# Fitting an antibody to a mixed polar and nonpolar site on a MoaD/ThiS family protein

The site on this bacterial MoaD/ThiS family protein poses two chemical problems side by side. Tyrosines and aliphatic side chains on its helices offer surface to bury, while an adjoining loop presents alternating charges and exposed backbone. An antibody Fv must cover the first without leaving the polar groups of the second short of partners.

Target sequence: MKEAPEMSIRLHLPSRFYYLYEGRDVLDVPGKSVAECLDELVRIIPLMKKALSYASGSMDPHIKVLVNQERVGREGLARKVNDGDEIHFVLGTA

Starting Fv: VH: DVQLVESGGGLVQPGGSRKLSCSASGFTISESAMHWVRQAPEKGLEWVAYITQSGGEKYYADTVKGRFTISRDDPKNTLFLQMTSLRSEDTAMYYCVRVYYENYTELKYFWGQGTTLTVSS VL: DIVMTQATSSVPVTPGESVSISCRSSKSLQVGEDESLLYWFLQRPGQSPQLLIYRASTRASGVPDRFSGSGSGTAFTLTISRLEAEDVGVYYCMQGREPPYTFGAGTKLELK

Residues are numbered sequentially along each chain, not by an antibody convention. All structures and binding effects described here are predictions, and none has been measured. Each mutant is built from and compared with the working design, the best one so far.

## Light-chain R55D

In CDR-L2, Arg55 donates a hydrogen bond to the backbone of target Leu20. Replacing it with aspartate greatly reduces predicted binding, and no reliable pose emerges. Aspartate cannot donate that bond, and it probably brings an unwelcome negative charge near target Glu22.

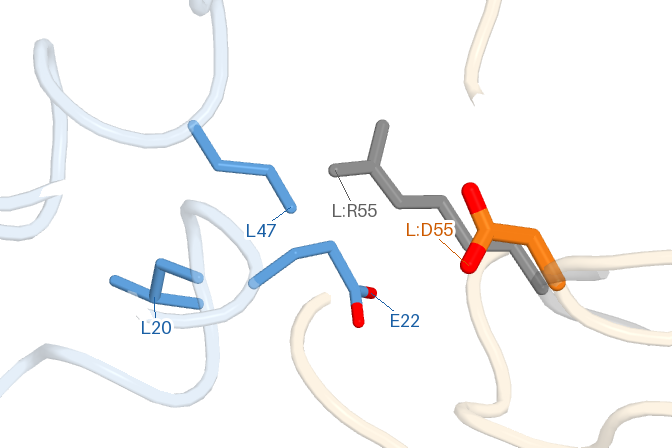
Light-chain R55D beside target Leu20, Glu22 and Leu47, with the old side chain gray, the new one orange and target residues blue. In every panel, a dashed line is a polar contact in that particular model; the text counts only contacts that most of the models share.

## Heavy-chain S54V

Ser54 of CDR-H2 hydrogen bonds to target Asp25 through both its backbone and its hydroxyl. Valine here is predicted to be deleterious, and the binding geometry becomes uncertain. A likely cause is that a nonpolar branch leaves the carboxylate without its hydroxyl partner.

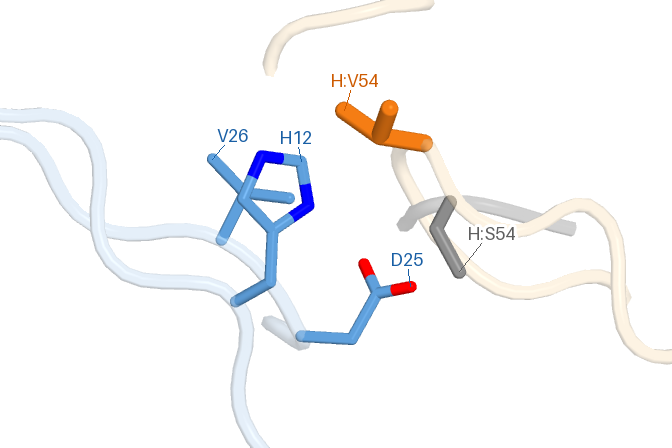
Heavy-chain S54V with target His12, Asp25 and Val26.

## Heavy-chain Y104L

Tyr104 in CDR-H3 rests against target Ile44. With leucine in its place, predicted binding is improved, and the mutant becomes the working design. Leucine touches the same isoleucine, so the contacts alone do not explain the gain. An aliphatic side chain may simply fit this nonpolar partner better.

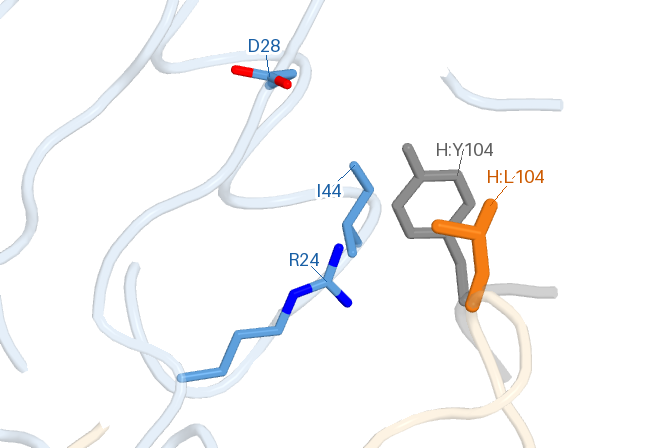
Heavy-chain Y104L with target Arg24, Asp28 and Ile44.

## Heavy-chain S54W

Tryptophan now replaces the serine that bonds to target Asp25. The result is a large predicted loss, with no dependable model of the complex. Like valine, tryptophan lacks the hydroxyl, and its bulk may also crowd the target loop.

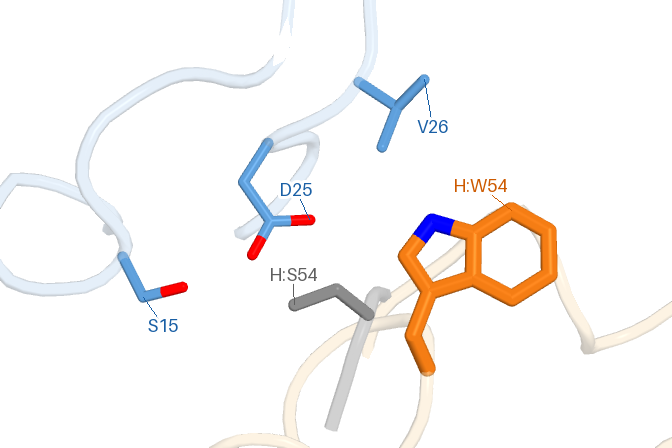
Heavy-chain S54W laid onto the working design's pose, with target Ser15, Asp25 and Val26.

## Heavy-chain Y101F

The ring of Tyr101 in CDR-H3 lies against target Glu22 and Arg24. Removing its hydroxyl gives a predicted gain, and Phe101 is carried forward. Phenylalanine keeps both contacts and also reaches target Tyr21. The hydroxyl had no hydrogen bond to the target, so its removal plausibly lets the ring settle more closely.

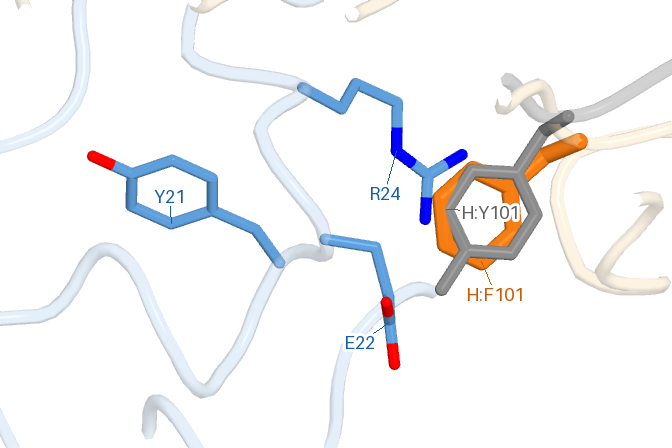
Heavy-chain Y101F with target Tyr21, Glu22 and Arg24.

## Heavy-chain T52Y

Thr52 in CDR-H2 supplies another hydrogen bond to target Asp25. Tyrosine at this position is predicted to be strongly deleterious. It contacts target Tyr18 and Asp25 but forms no such bond. Although light-chain Arg55 gains a salt bridge to target Glu22, heavy-chain Glu57 and Phe101 and light-chain Tyr39 each lose packing. These scattered changes suggest that the large ring displaces the surrounding interface.

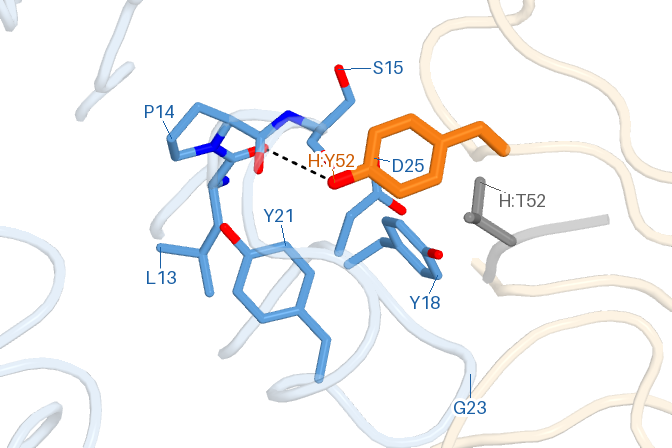
Heavy-chain T52Y among target Ser15, Tyr18, Tyr21, Gly23 and Asp25.

## Heavy-chain F101Y and light-chain R97Y

This mutant restores the hydroxyl to heavy-chain Phe101, which touches target Tyr21, Glu22 and Arg24, and replaces Arg97 of CDR-L3, which lies against target Tyr19. Predicted binding is sharply reduced. Heavy-chain Tyr101 retains only the Glu22 contact, and light-chain Tyr97 merely grazes Tyr19. The reversal of an earlier gain probably contributes, but the cost of R97Y is not isolated.

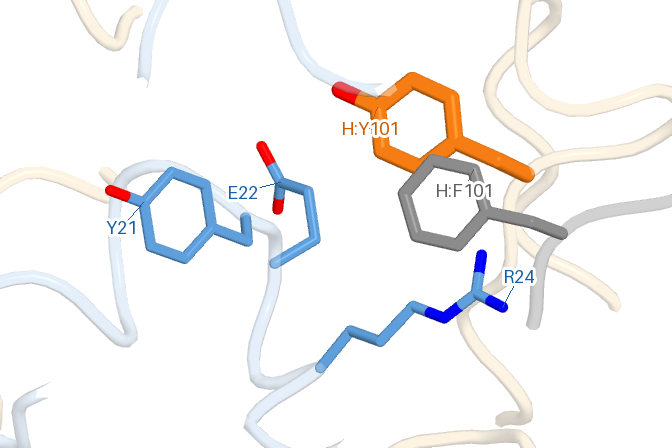
Heavy-chain F101Y with target Tyr21, Glu22 and Arg24.

## Heavy-chain S54R and light-chain Y101W

Arginine replaces heavy-chain Ser54, the partner of target Asp25, while tryptophan replaces Tyr101 of CDR-L3, which only brushes target Tyr18. The pair brings a predicted loss.

Trp101 packs against Tyr18, and Arg54 reaches target His12 and Val26. Arg54 keeps the backbone bond to Asp25 but forms no salt bridge with it, and heavy-chain Tyr50 and Gln53 lose their bonds to target Gly23. The added packing apparently fails to repay the lost hydrogen bonds, though either mutation could be responsible.

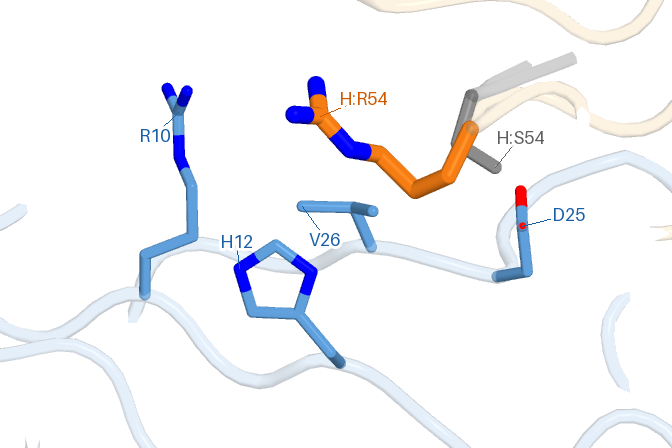
Heavy-chain S54R with target Arg10, His12, Asp25 and Val26.

## Heavy-chain T52Q and F101H

Thr52 bonds to target Asp25, and Phe101 covers target Tyr21, Glu22 and Arg24. With glutamine and histidine in their places, predicted binding is essentially unchanged, and the working design stands. Gln52 touches Asp25 without a hydrogen bond, while His101 stays against Glu22 and Arg24 and adds a bond to Glu22. The effects may offset each other. This tolerance also suggests that T52Y suffers more from bulk than from a missing bond.

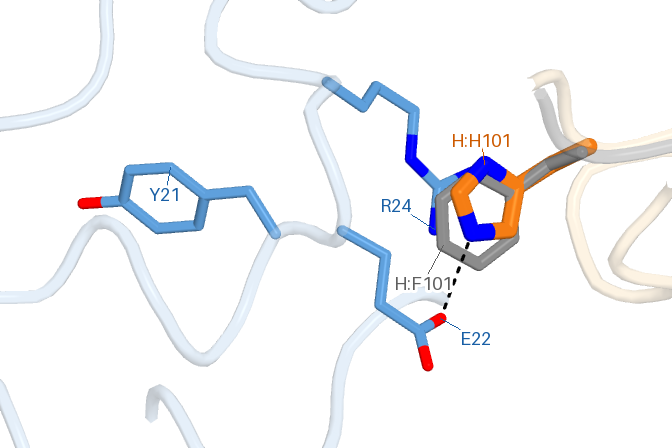
Heavy-chain F101H with target Tyr21, Glu22 and Arg24.

## Heavy-chain Q53K

Gln53 of CDR-H2 makes a backbone-to-backbone hydrogen bond with target Gly23 and lies against target Arg24 and Val26. Lysine is predicted to be beneficial and joins the working design.

It keeps the Gly23 bond and the Val26 packing, leaves Arg24, and bonds to the Val26 backbone. Heavy-chain Thr52 and Ser54 gain packing nearby, while Phe101 loses touch with target Tyr21. A long side chain ending in a hydrogen bond donor seems to suit this exposed backbone.

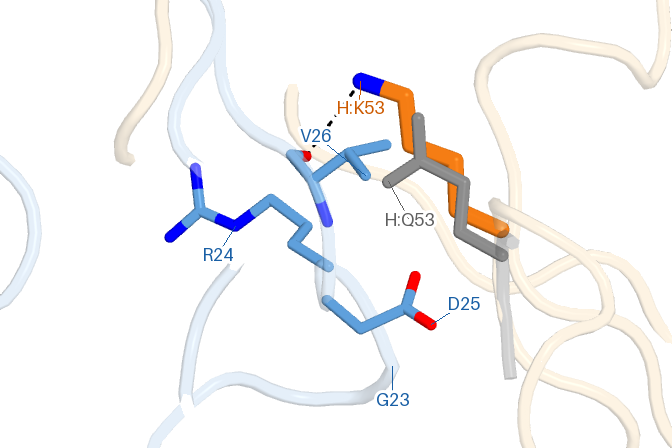
Heavy-chain Q53K with target Gly23, Arg24, Asp25 and Val26.

## Heavy-chain F101A and light-chain V31F

Heavy-chain Phe101, against target Glu22 and Arg24, shrinks to alanine, and Val31 of CDR-L1, against target Tyr19 and Leu20, grows to phenylalanine. A large predicted loss follows, and the complex cannot be modelled with confidence. One mutation may open a gap and the other may overfill a snug site, but their effects cannot be separated.

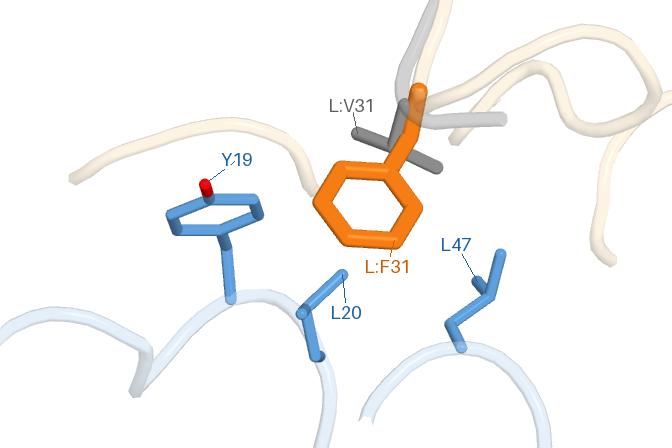
Light-chain V31F laid onto the working design's pose, with target Tyr19, Leu20 and Leu47.

## Heavy-chain Y109M and light-chain Y101D

Both tyrosines are marginal contacts: heavy-chain Tyr109 in CDR-H3 skims target Glu22, and light-chain Tyr101 skims target Tyr18. Changing them to methionine and aspartate reduces predicted binding. Met109 has no lasting target contact, Asp101 hydrogen bonds to Tyr18, and light-chain Tyr39 loses its packing on Glu22. These contacts give no clear explanation, although the rings may help to support the antibody's own loops.

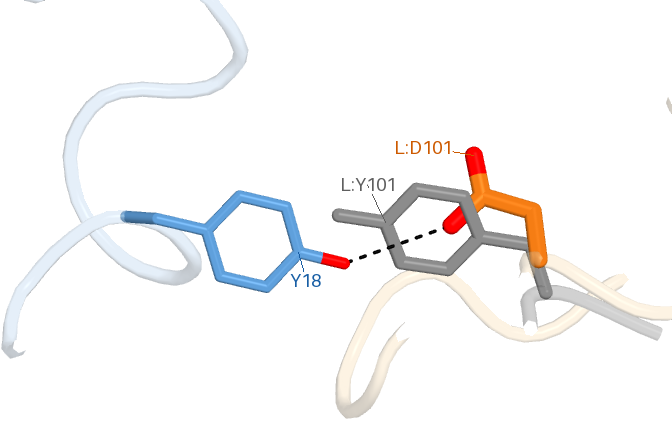
Light-chain Y101D with target Tyr18.

## Heavy-chain T105I

Thr105 of CDR-H3 makes only glancing contact with target Ile44. Isoleucine is predicted to be neutral and is not retained. It brushes target Arg43 and Ile44, probably burying too little surface for its greater hydrophobicity to matter.

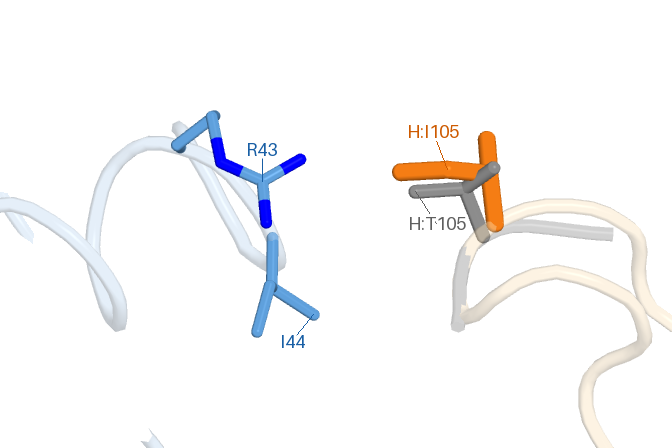
Heavy-chain T105I with target Arg43 and Ile44.

## Heavy-chain F101L

Leucine replaces the ring that lies against target Glu22 and Arg24. Predicted binding is greatly reduced, and no trustworthy pose is found. Hydrophobicity alone therefore seems insufficient here. Tyrosine, phenylalanine and histidine all offer a flat face to these long charged side chains, whereas leucine does not.

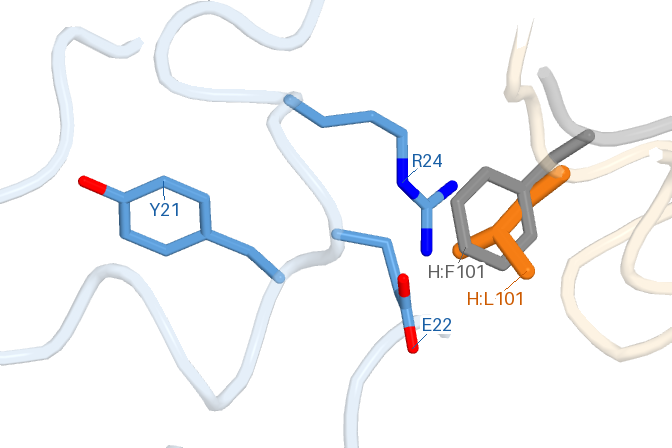
Heavy-chain F101L laid onto the working design's pose, with target Tyr21, Glu22 and Arg24.

## Light-chain P99G and P100S

In CDR-L3, Pro99 leans on target Tyr18, while Pro100 has no persistent target contact. Exchanging them for glycine and serine yields a predicted gain, and both mutations are kept.

The Gly99 backbone hydrogen bonds to Tyr18, and Ser100 stays clear of the target. Heavy-chain Tyr50 loses its bond to target Gly23, and heavy-chain Leu107 its packing on target Glu22. Removing the prolines frees backbone amides and may let the loop turn toward Tyr18, though neither mutation can be credited alone.

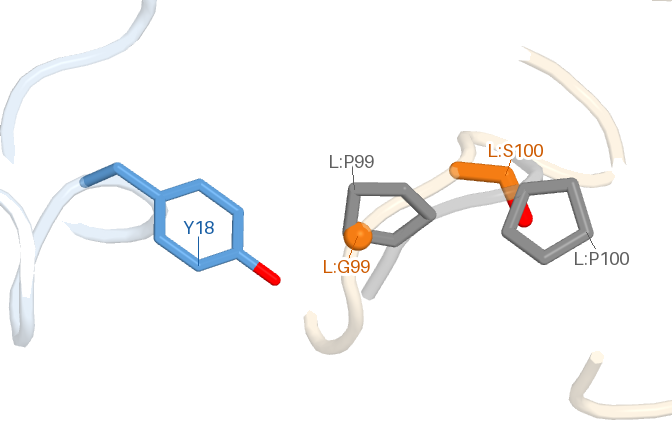
Light-chain P99G and P100S with target Tyr18.

## The resulting design

The best design carries heavy-chain Q53K, Y101F and Y104L with light-chain P99G and P100S. Its predicted binding is greatly improved over the starting Fv, and its interface is modelled with confidence.

Final Fv: VH: DVQLVESGGGLVQPGGSRKLSCSASGFTISESAMHWVRQAPEKGLEWVAYITKSGGEKYYADTVKGRFTISRDDPKNTLFLQMTSLRSEDTAMYYCVRVYFENLTELKYFWGQGTTLTVSS VL: DIVMTQATSSVPVTPGESVSISCRSSKSLQVGEDESLLYWFLQRPGQSPQLLIYRASTRASGVPDRFSGSGSGTAFTLTISRLEAEDVGVYYCMQGREGSYTFGAGTKLELK

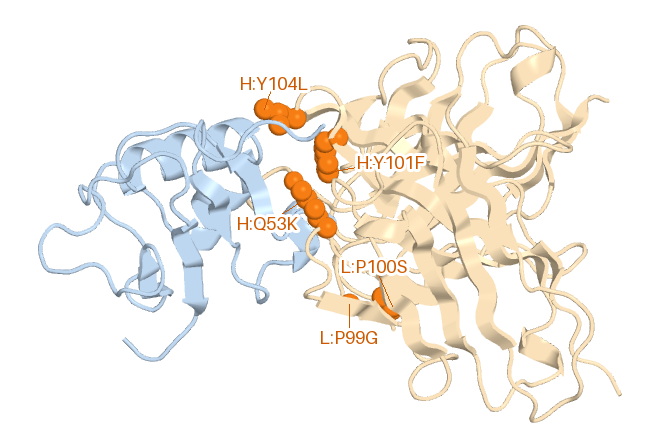
The whole final complex, with the target pale blue, the Fv pale orange and side chains that differ from the start as orange spheres.

## What the target wants from a binder

Along target Gly23 to Val26, the predictions favor small hydroxyl side chains at heavy-chain positions 52 and 54, both bonding to Asp25, with lysine between them. Against target Glu22 and Arg24, they favor a flat ring at heavy-chain 101, with phenylalanine preferred to tyrosine and histidine possibly tolerated.

On the target's helices, the preferred arrangement places heavy-chain Leu104 on Ile44 and a proline-free stretch at light-chain 99 and 100 beside Tyr18. It retains light-chain Val31 and Arg97 against Tyr19, though neither is varied alone.

The predictions argue against an acid in place of light-chain Arg55, a large ring at heavy-chain 52, nonpolar replacements for heavy-chain Ser54, and aliphatic side chains at heavy-chain 101. Here, a side chain's shape and its match to nearby polar groups appear to matter more than added bulk.